Side-chain swaps in a nanobody against Endonuclease III

The target is Endonuclease III: MPIEIDEVIERLKEEYTDKKTAVMEVSENKDPFMVLISCILSLRTKDEVTAQAAKRLFELAKTPREMLDLDLEEIERAIYPVGFYRKKASQIKEISRELIERYNSKVPDELDELLKLKGVGRKTANIVITIGYGKPGIAVDTHVHRISNRLGLVKTKSPEETELALREILPDKYWIILNDLLVMHGQTICTPISPKCSICPITAYCERVGVDRWR

The starting nanobody, numbered sequentially along its chain: QVQLQESGGGLVQAGGSLRLSCAASGTILSLYIVGWYRQAPGKEREFVATIYWNGGTYYADSVKGRFTISRDNAKNTVYLQMNSLKPEDTAVYYCAVLGLYSFGGRLRVLYWGQGTQVTVSS

Every structure and outcome here is a model's prediction, not an experimental measurement.

Candidate 1. In the binder's CDR3, Leu100 rests on the target's Asp180 and Met184, its backbone hydrogen-bonding to Asp180, and Val109 touches target Val26. If we swap leucine 100 to phenylalanine and valine 109 to leucine, do we lose affinity?

Result: Yes, predicted affinity falls, and the starting design remains the current lead. No reliable bound structure emerges, so contacts cannot tell us which swap is responsible.

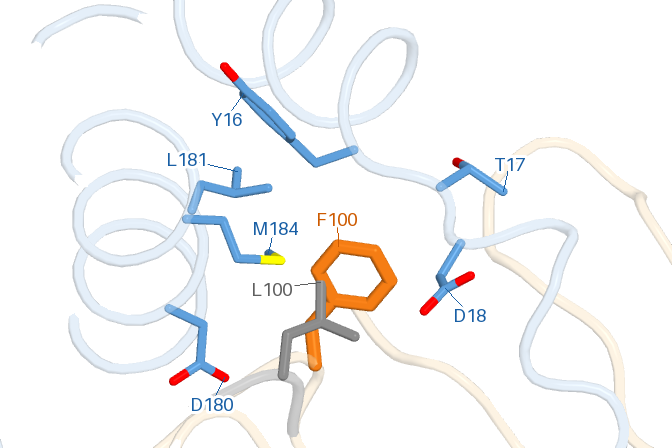
Leucine 100 to phenylalanine, with the old side chain gray, the new one orange, and target residues, including Asp180 and Met184, blue. Dashes in these pictures mark polar contacts in a single prediction; the text goes by what most predictions agree on, which may be fewer bonds.

Candidate 2. Binder Leu31, in CDR1, grazes the target's Lys13, Lys173, Tyr174 and Ile177, while Asn54, in CDR2, touches and hydrogen-bonds to target Thr17. Is it worth swapping leucine 31 to valine and asparagine 54 to serine?

Result: Probably not; binding is predicted to fall. The shorter side chains may reach their partners less well, but the complex is too uncertain to show this.

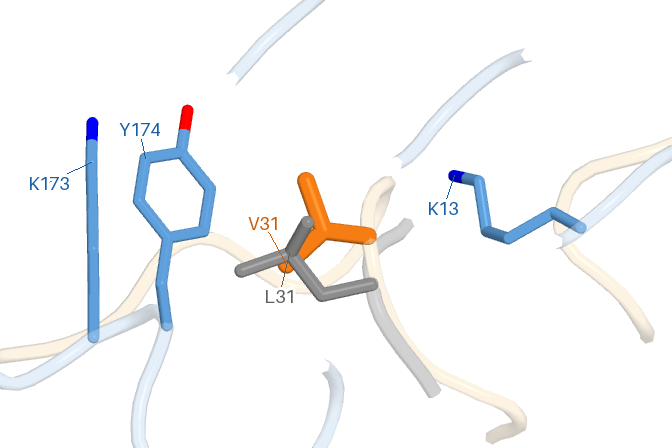
Leucine 31 to valine, beside target Lys13, Lys173 and Tyr174.

Candidate 3. Binder Thr50, in CDR2, brushes target Met24, and Tyr111, in CDR3, lies against target Gly134. Suppose we swap threonine 50 to aspartate and tyrosine 111 to methionine. Would this become a poorer binder?

Result: Yes, a poorer one is predicted, with no dependable placement on the target. The added charge or the missing ring could be the cause.

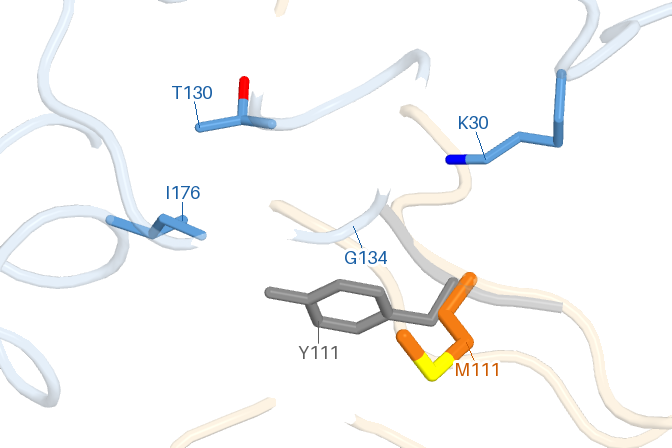
Tyrosine 111 to methionine, with target Lys30, Thr130, Gly134 and Ile176.

Candidate 4. In the binder's CDR3, Leu98 contacts target Val23 and Arg108 contacts target Ile131. Is a variant with leucine 98 to glycine and arginine 108 to glutamine worth synthesizing for tighter binding?

Result: Yes, likely so. Predicted binding improves, and this becomes the current lead. Gly98 has no lasting target contact, Gln108 keeps Ile131, and the binder shifts its position. Binder Trp53 gains packing against target Asp180 and Met184 but gives up its hydrogen bond to the Lys13 backbone. Binder Leu31 settles onto target Lys173, while binder Tyr32 leaves target Ile177. Less bulk or less charge may let the loops seat better, though neither swap is tested alone.

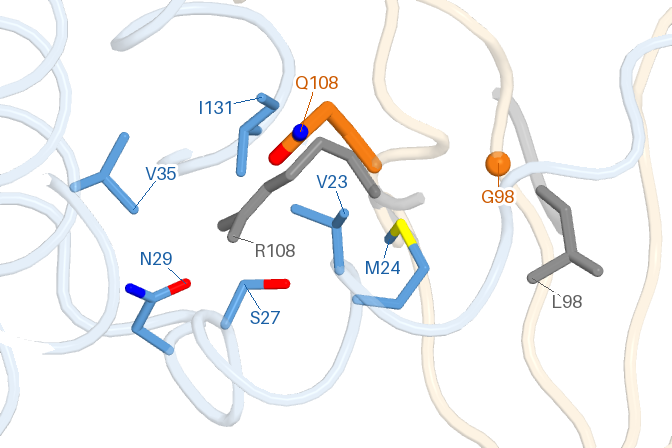
Arginine 108 to glutamine and leucine 98 to glycine, with target residues including Val23, Met24 and Ile131.

Candidate 5. Binder Gly99, in CDR3, sits just within reach of target Asp180. Is binding better after swapping glycine 99 to glutamate, or not?

Result: It is predicted to be far worse, and no convincing complex forms. A plausible reason is that glutamate brings a negative charge next to the negative Asp180, in a space that may also be too small for it.

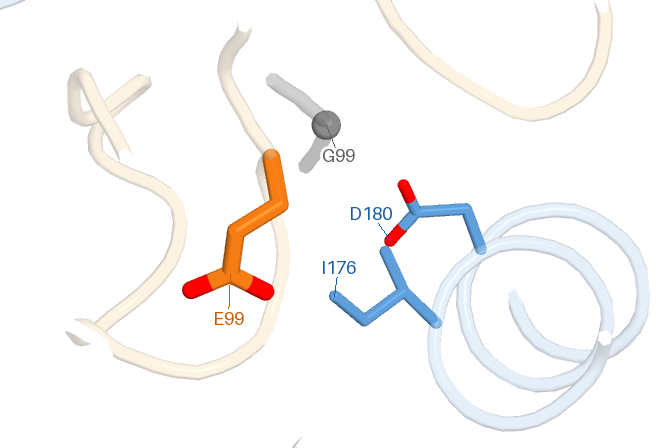
Glycine 99 to glutamate, near target Ile176 and Asp180.

Candidate 6. Binder Arg106, in CDR3, forms a salt bridge with target Asp47. If we swap arginine 106 to threonine, do we lose affinity?

Result: No, we are predicted to gain it, and Thr106 joins the current lead. It makes no persistent target contact, while binder Tyr58 gains a hydrogen bond to target Thr17. The local contacts do not explain the gain, although a salt bridge can be worth little once the cost of shedding water and restraining an arginine is paid.

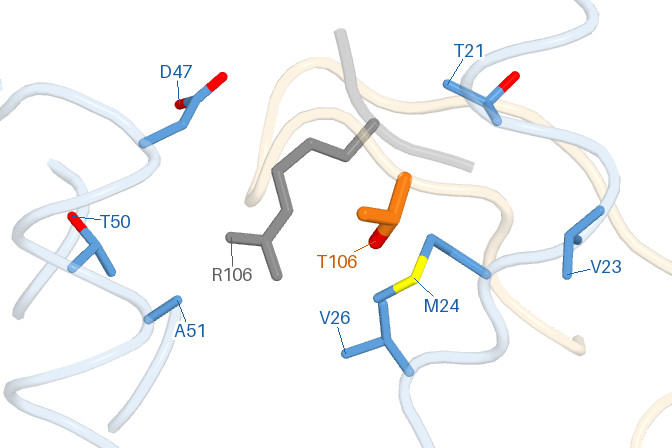
Arginine 106 to threonine, with target residues including Val23, Met24 and Asp47.

Candidate 7. Binder Tyr58, in CDR2, lies along the target loop at Thr17, Asp18, Lys19 and Ala22, hydrogen-bonding to Thr17 and the Lys19 backbone. Binder Leu100 now touches target Thr21, Asp180 and Met184, its backbone bonding to Asn179 and Asp180. Are tyrosine 58 to arginine and leucine 100 to phenylalanine worth making?

Result: Probably not; weaker binding is expected. Arg58 packs only against target Val23, and Phe100 keeps just the backbone bond to Asp180. Despite some new contacts elsewhere, binder Thr50 and Tyr52 lose their hydrogen bonds to the target loop, suggesting a loosened CDR2 grip.

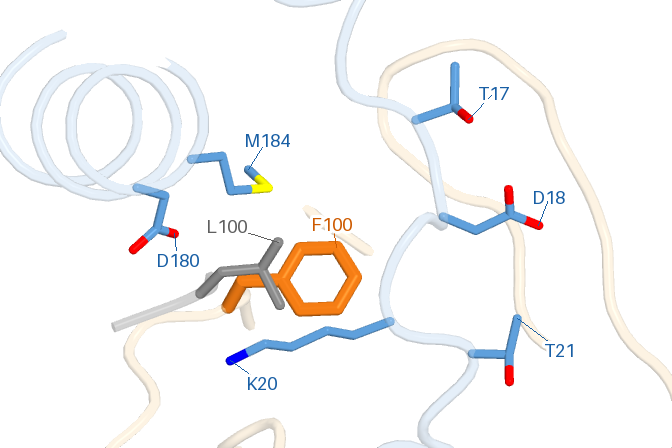
Leucine 100 to phenylalanine, with target residues including Thr21, Asp180 and Met184.

Candidate 8. Binder Tyr101, in CDR3, leans on target Ile131, Ala139 and Asn179. Suppose we swap tyrosine 101 to serine. Would the binder be poorer?

Result: No, it is predicted to be about as good, and the current lead keeps tyrosine. Ser101 hydrogen-bonds to target Asp180 through both backbone and side chain, while binder Tyr58 loses its bond to target Thr17. The new polar contacts may offset the lost ring packing.

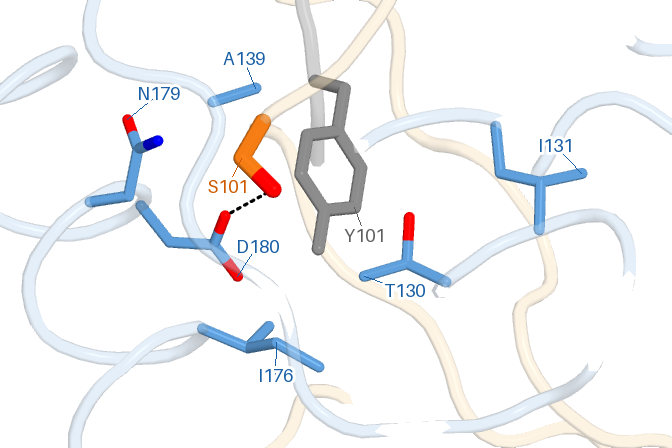
Tyrosine 101 to serine, with target residues including Ile131, Ala139, Asn179 and Asp180.

Candidate 9. Binder Gly105, in CDR3, skims target Thr21 and Asp47. Is the glycine 105 to lysine variant worth synthesizing for tighter binding?

Result: No, it is predicted to bind worse. Lys105 only grazes Asp47, forming no salt bridge. Binder Asn54 gains a hydrogen bond to target Thr17, but binder Tyr58 loses its hold there, and binder Tyr52 loses its bond to target Thr21. This turn may need glycine's small size or flexibility.

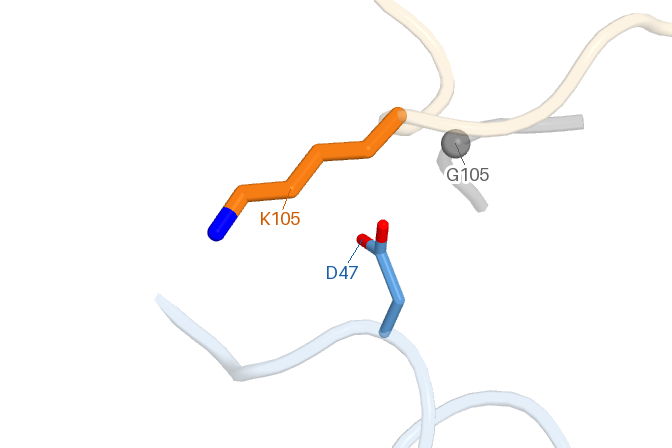
Glycine 105 to lysine, beside target Asp47.

Candidate 10. Binder Asn54 now rests against target Glu14 and hydrogen-bonds to its backbone. Is binding better after swapping asparagine 54 to tyrosine, or not?

Result: No, computed binding is much worse, and the binder cannot be placed with confidence. A bulky ring may not fit where the compact amide meets the target helix.

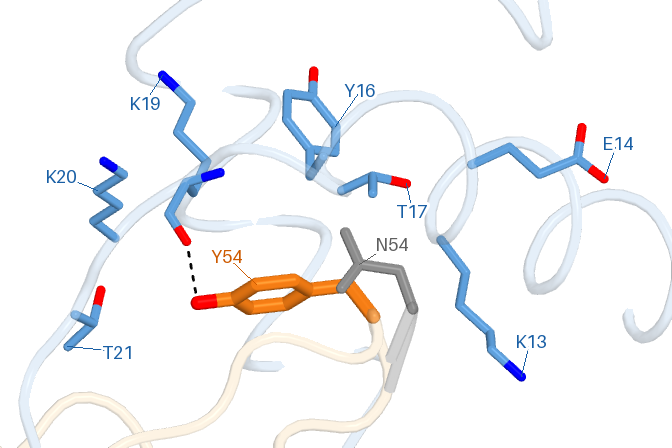
Asparagine 54 to tyrosine, with target residues including Lys13, Glu14 and Thr17.

Candidate 11. Binder Leu31 sits against target Lys173, Tyr174 and Ile177, while Trp53, in CDR2, spans target Lys13, Ile177, Asp180, Leu181 and Met184. If we swap leucine 31 to methionine and tryptophan 53 to asparagine, do we lose affinity?

Result: Yes, predicted affinity falls sharply, leaving no trustworthy structure to inspect. Asparagine probably cannot replace a broad ring that bridges target helices, but the methionine may contribute too.

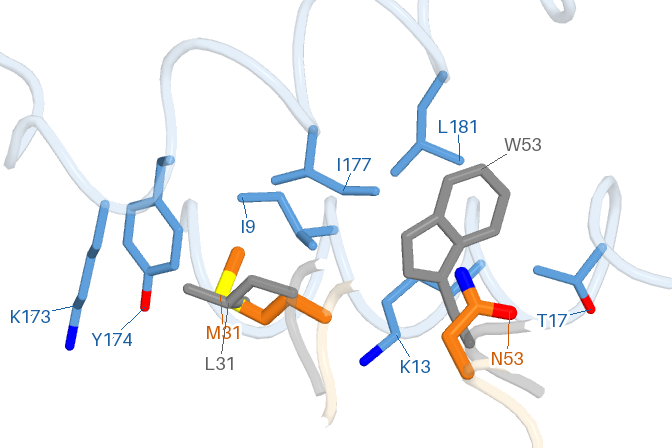
Tryptophan 53 to asparagine and leucine 31 to methionine, with target residues including Lys13, Tyr174, Ile177 and Leu181.

Candidate 12. Binder Tyr52, in CDR2, contacts target Thr17 and Ala22 and hydrogen-bonds to Thr21 and the Asp18 backbone. Binder Gly105 lightly touches target Thr21 and Asp47. Is it worth swapping tyrosine 52 to serine and glycine 105 to leucine?

Result: Probably not; a drop in binding is predicted. Ser52 scarcely reaches Thr17, and Leu105 scarcely reaches Asp47. Other contacts rearrange, with binder Trp53 coming off target Asp180. Losing the ring, stiffening the turn, or both could account for the drop.

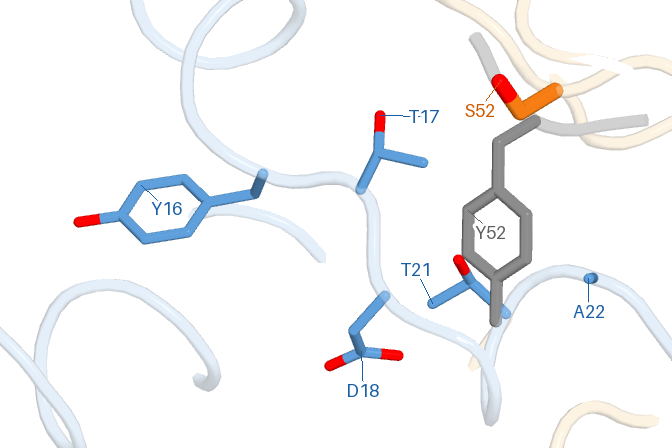
Tyrosine 52 to serine, with target Tyr16, Thr17, Asp18, Thr21 and Ala22.

Candidate 13. Binder Thr50 now hydrogen-bonds to the backbone of target Ala22. Suppose we swap threonine 50 to tyrosine. Would that make a poorer binder?

Result: Yes, a far poorer one is predicted. Tyr50 loses the bond and makes only glancing contact with target Asp18 and Lys20 through Val23. Binder Tyr52, Asn54 and Tyr58 each lose a contact, although CDR3 gains hydrogen bonds. The larger ring probably disturbs the fit of CDR2 against this loop.

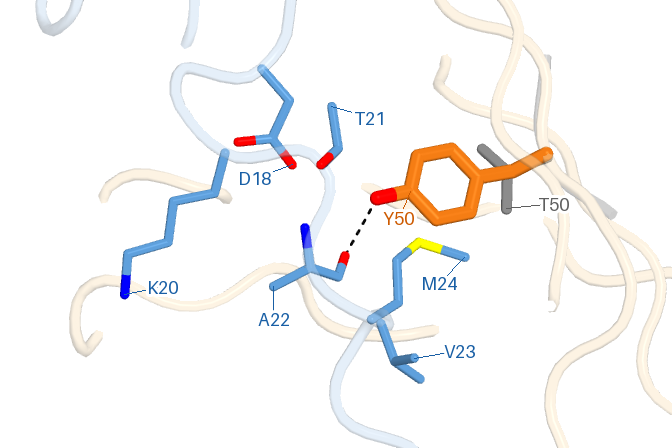
Threonine 50 to tyrosine, with target Asp18 and Lys20 through Met24.

Candidate 14. Binder Tyr58 holds target Thr17 through Lys19 and Ala22, and binder Leu100 meets target Thr21, Asn179, Asp180 and Met184. Is a variant with tyrosine 58 to asparagine and leucine 100 to tyrosine worth synthesizing for tighter binding?

Result: No, it is expected to bind far worse. Asn58 merely brushes target Val23, and Tyr100 retains only Asp180. Binder Asn54 gains contacts, but Thr50 and Tyr52 again lose hydrogen bonds to the target loop. A ring may suit position 100 poorly, though each one tried comes with a second swap.

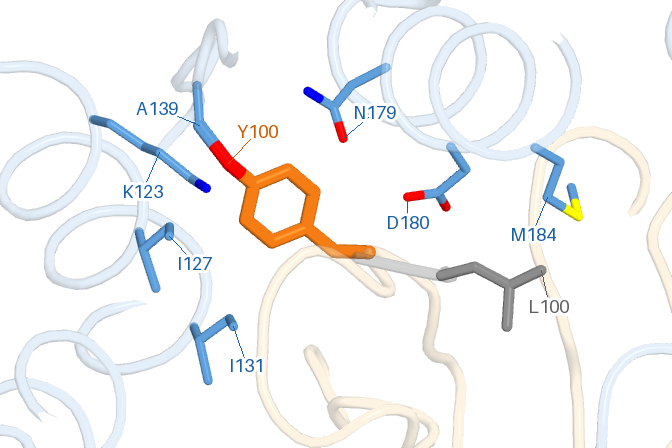
Leucine 100 to tyrosine, with target residues including Asn179, Asp180 and Met184.

Candidate 15. Binder Tyr32, in CDR1, rests on target Ile176, and Ser102, in CDR3, grazes target Asp47 and Lys123. Is binding better after swapping tyrosine 32 to arginine and serine 102 to lysine, or not?

Result: Modelled binding is far worse. Arg32 keeps Ile176, Lys102 faintly touches target Glu25, and binder Phe103 and Asn54 lose packing against target Ser38 and Glu14, respectively. Added positive charge may be unwelcome near the target's lysines, but these modest contact changes do not explain so large a fall.

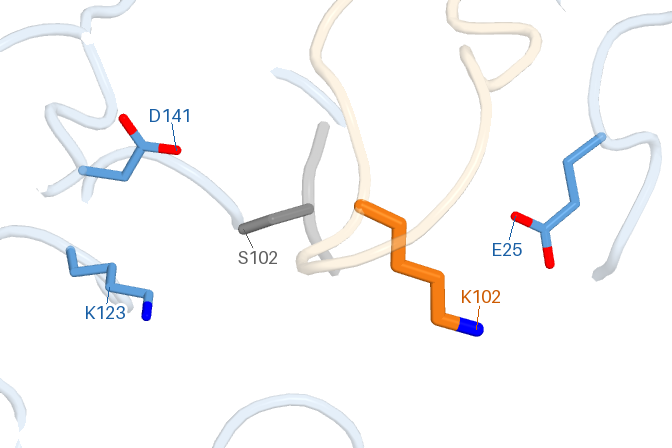
Serine 102 to lysine, with target Glu25, Lys123 and Asp141.

Candidate 16. Binder Val34, in CDR1, has no consistent target contact, and binder Gly99 just reaches target Asp180. If we swap valine 34 to serine and glycine 99 to serine, do we lose affinity?

Result: No, a gain is predicted, and both swaps enter the current lead. Ser99 hydrogen-bonds to Asp180 and Ser34 brushes target Met24, while binder Tyr52 lets go of target Thr21 and Ala22. A small hydrogen-bond donor plausibly suits Asp180 where glutamate does not, although Ser34 may share the credit.

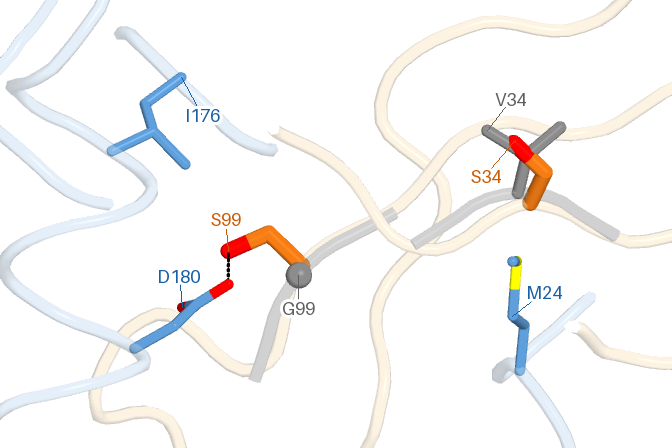
Glycine 99 to serine and valine 34 to serine, with target Met24, Ile176 and Asp180.

Candidate 17. Binder Ile33, in CDR1, makes light contact with target Met24. Is swapping isoleucine 33 to methionine worth it?

Result: Probably not; binding is predicted to weaken. Met33 has no stable target contact. So small a contact loss explains little; branched isoleucine may instead help support the binder's own loops.

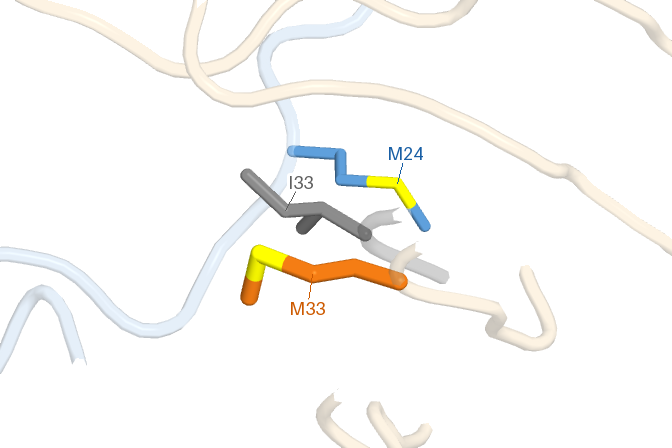
Isoleucine 33 to methionine, near target Met24.

Candidate 18. Binder Phe103, in CDR3, nestles against target Ser38, Cys39, Ile127 and Ile131. Suppose we swap phenylalanine 103 to tyrosine. Would the binder become poorer?

Result: No, predicted binding is about the same, and the current lead keeps phenylalanine. Tyr103 touches the same residues, suggesting that the ring does the work and the hydroxyl adds little.

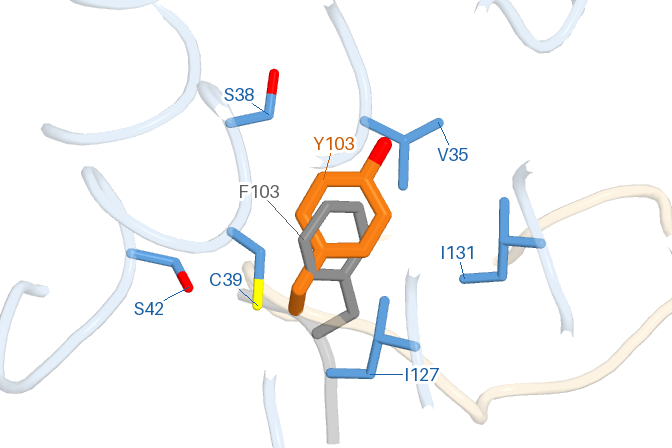
Phenylalanine 103 to tyrosine, with target residues including Ser38, Cys39, Ile127 and Ile131.

The best design overall is candidate 16, carrying valine 34 to serine, leucine 98 to glycine, glycine 99 to serine, arginine 106 to threonine and arginine 108 to glutamine. Its predicted binding is far better than the starting design's, with moderate confidence in the modelled interface.

Its sequence is: QVQLQESGGGLVQAGGSLRLSCAASGTILSLYISGWYRQAPGKEREFVATIYWNGGTYYADSVKGRFTISRDNAKNTVYLQMNSLKPEDTAVYYCAVGSLYSFGGTLQVLYWGQGTQVTVSS

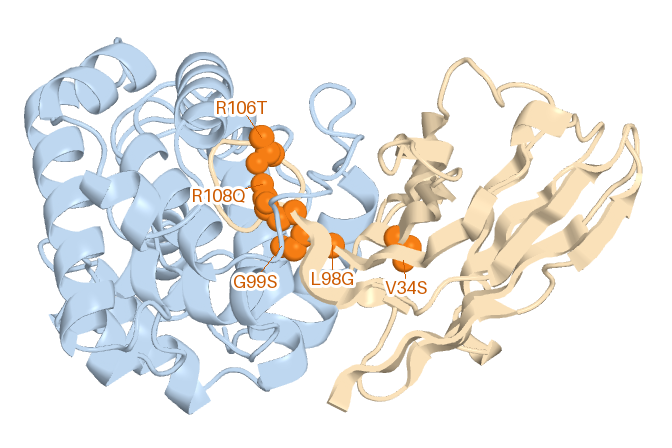
The whole final complex, with the target pale blue, the binder pale orange, and side chains that differ from the start as orange spheres.

What does this target want from a binder? The predictions favor nonpolar side chains against its helices. Binder Trp53 covers target Ile177, Leu181 and Met184, flanked by binder Leu31 and Leu100. At binder position 103, either phenylalanine or tyrosine covers target Cys39, Ile127 and Ile131. Target Asp180 appears to welcome hydrogen-bond donors, supplied by binder Ser99 and the backbone at 100 and 101. Binder Tyr101 packs widely, yet serine does about as well when tried.

Along the target loop from Thr17 to Val26 and the helix just before it, the predictions favor keeping the binder's compact polar Thr50 and Asn54 and its aromatic Tyr52 and Tyr58. Framework Tyr37, Phe47 and Trp112 add packing but are untested. Also favored are binder Ile33, Gly105 and Thr106, along with the pairs Gly98 with Gln108 and Ser34 with Ser99.

The predictions argue against glutamate at binder position 99, tyrosine at 50 or 54, lysine at 105 and methionine at 33. With less certainty, because the swaps come in pairs, they also discourage rings at 100, removing the rings at 52, 53 or 58, and positive charges at 32 and 102.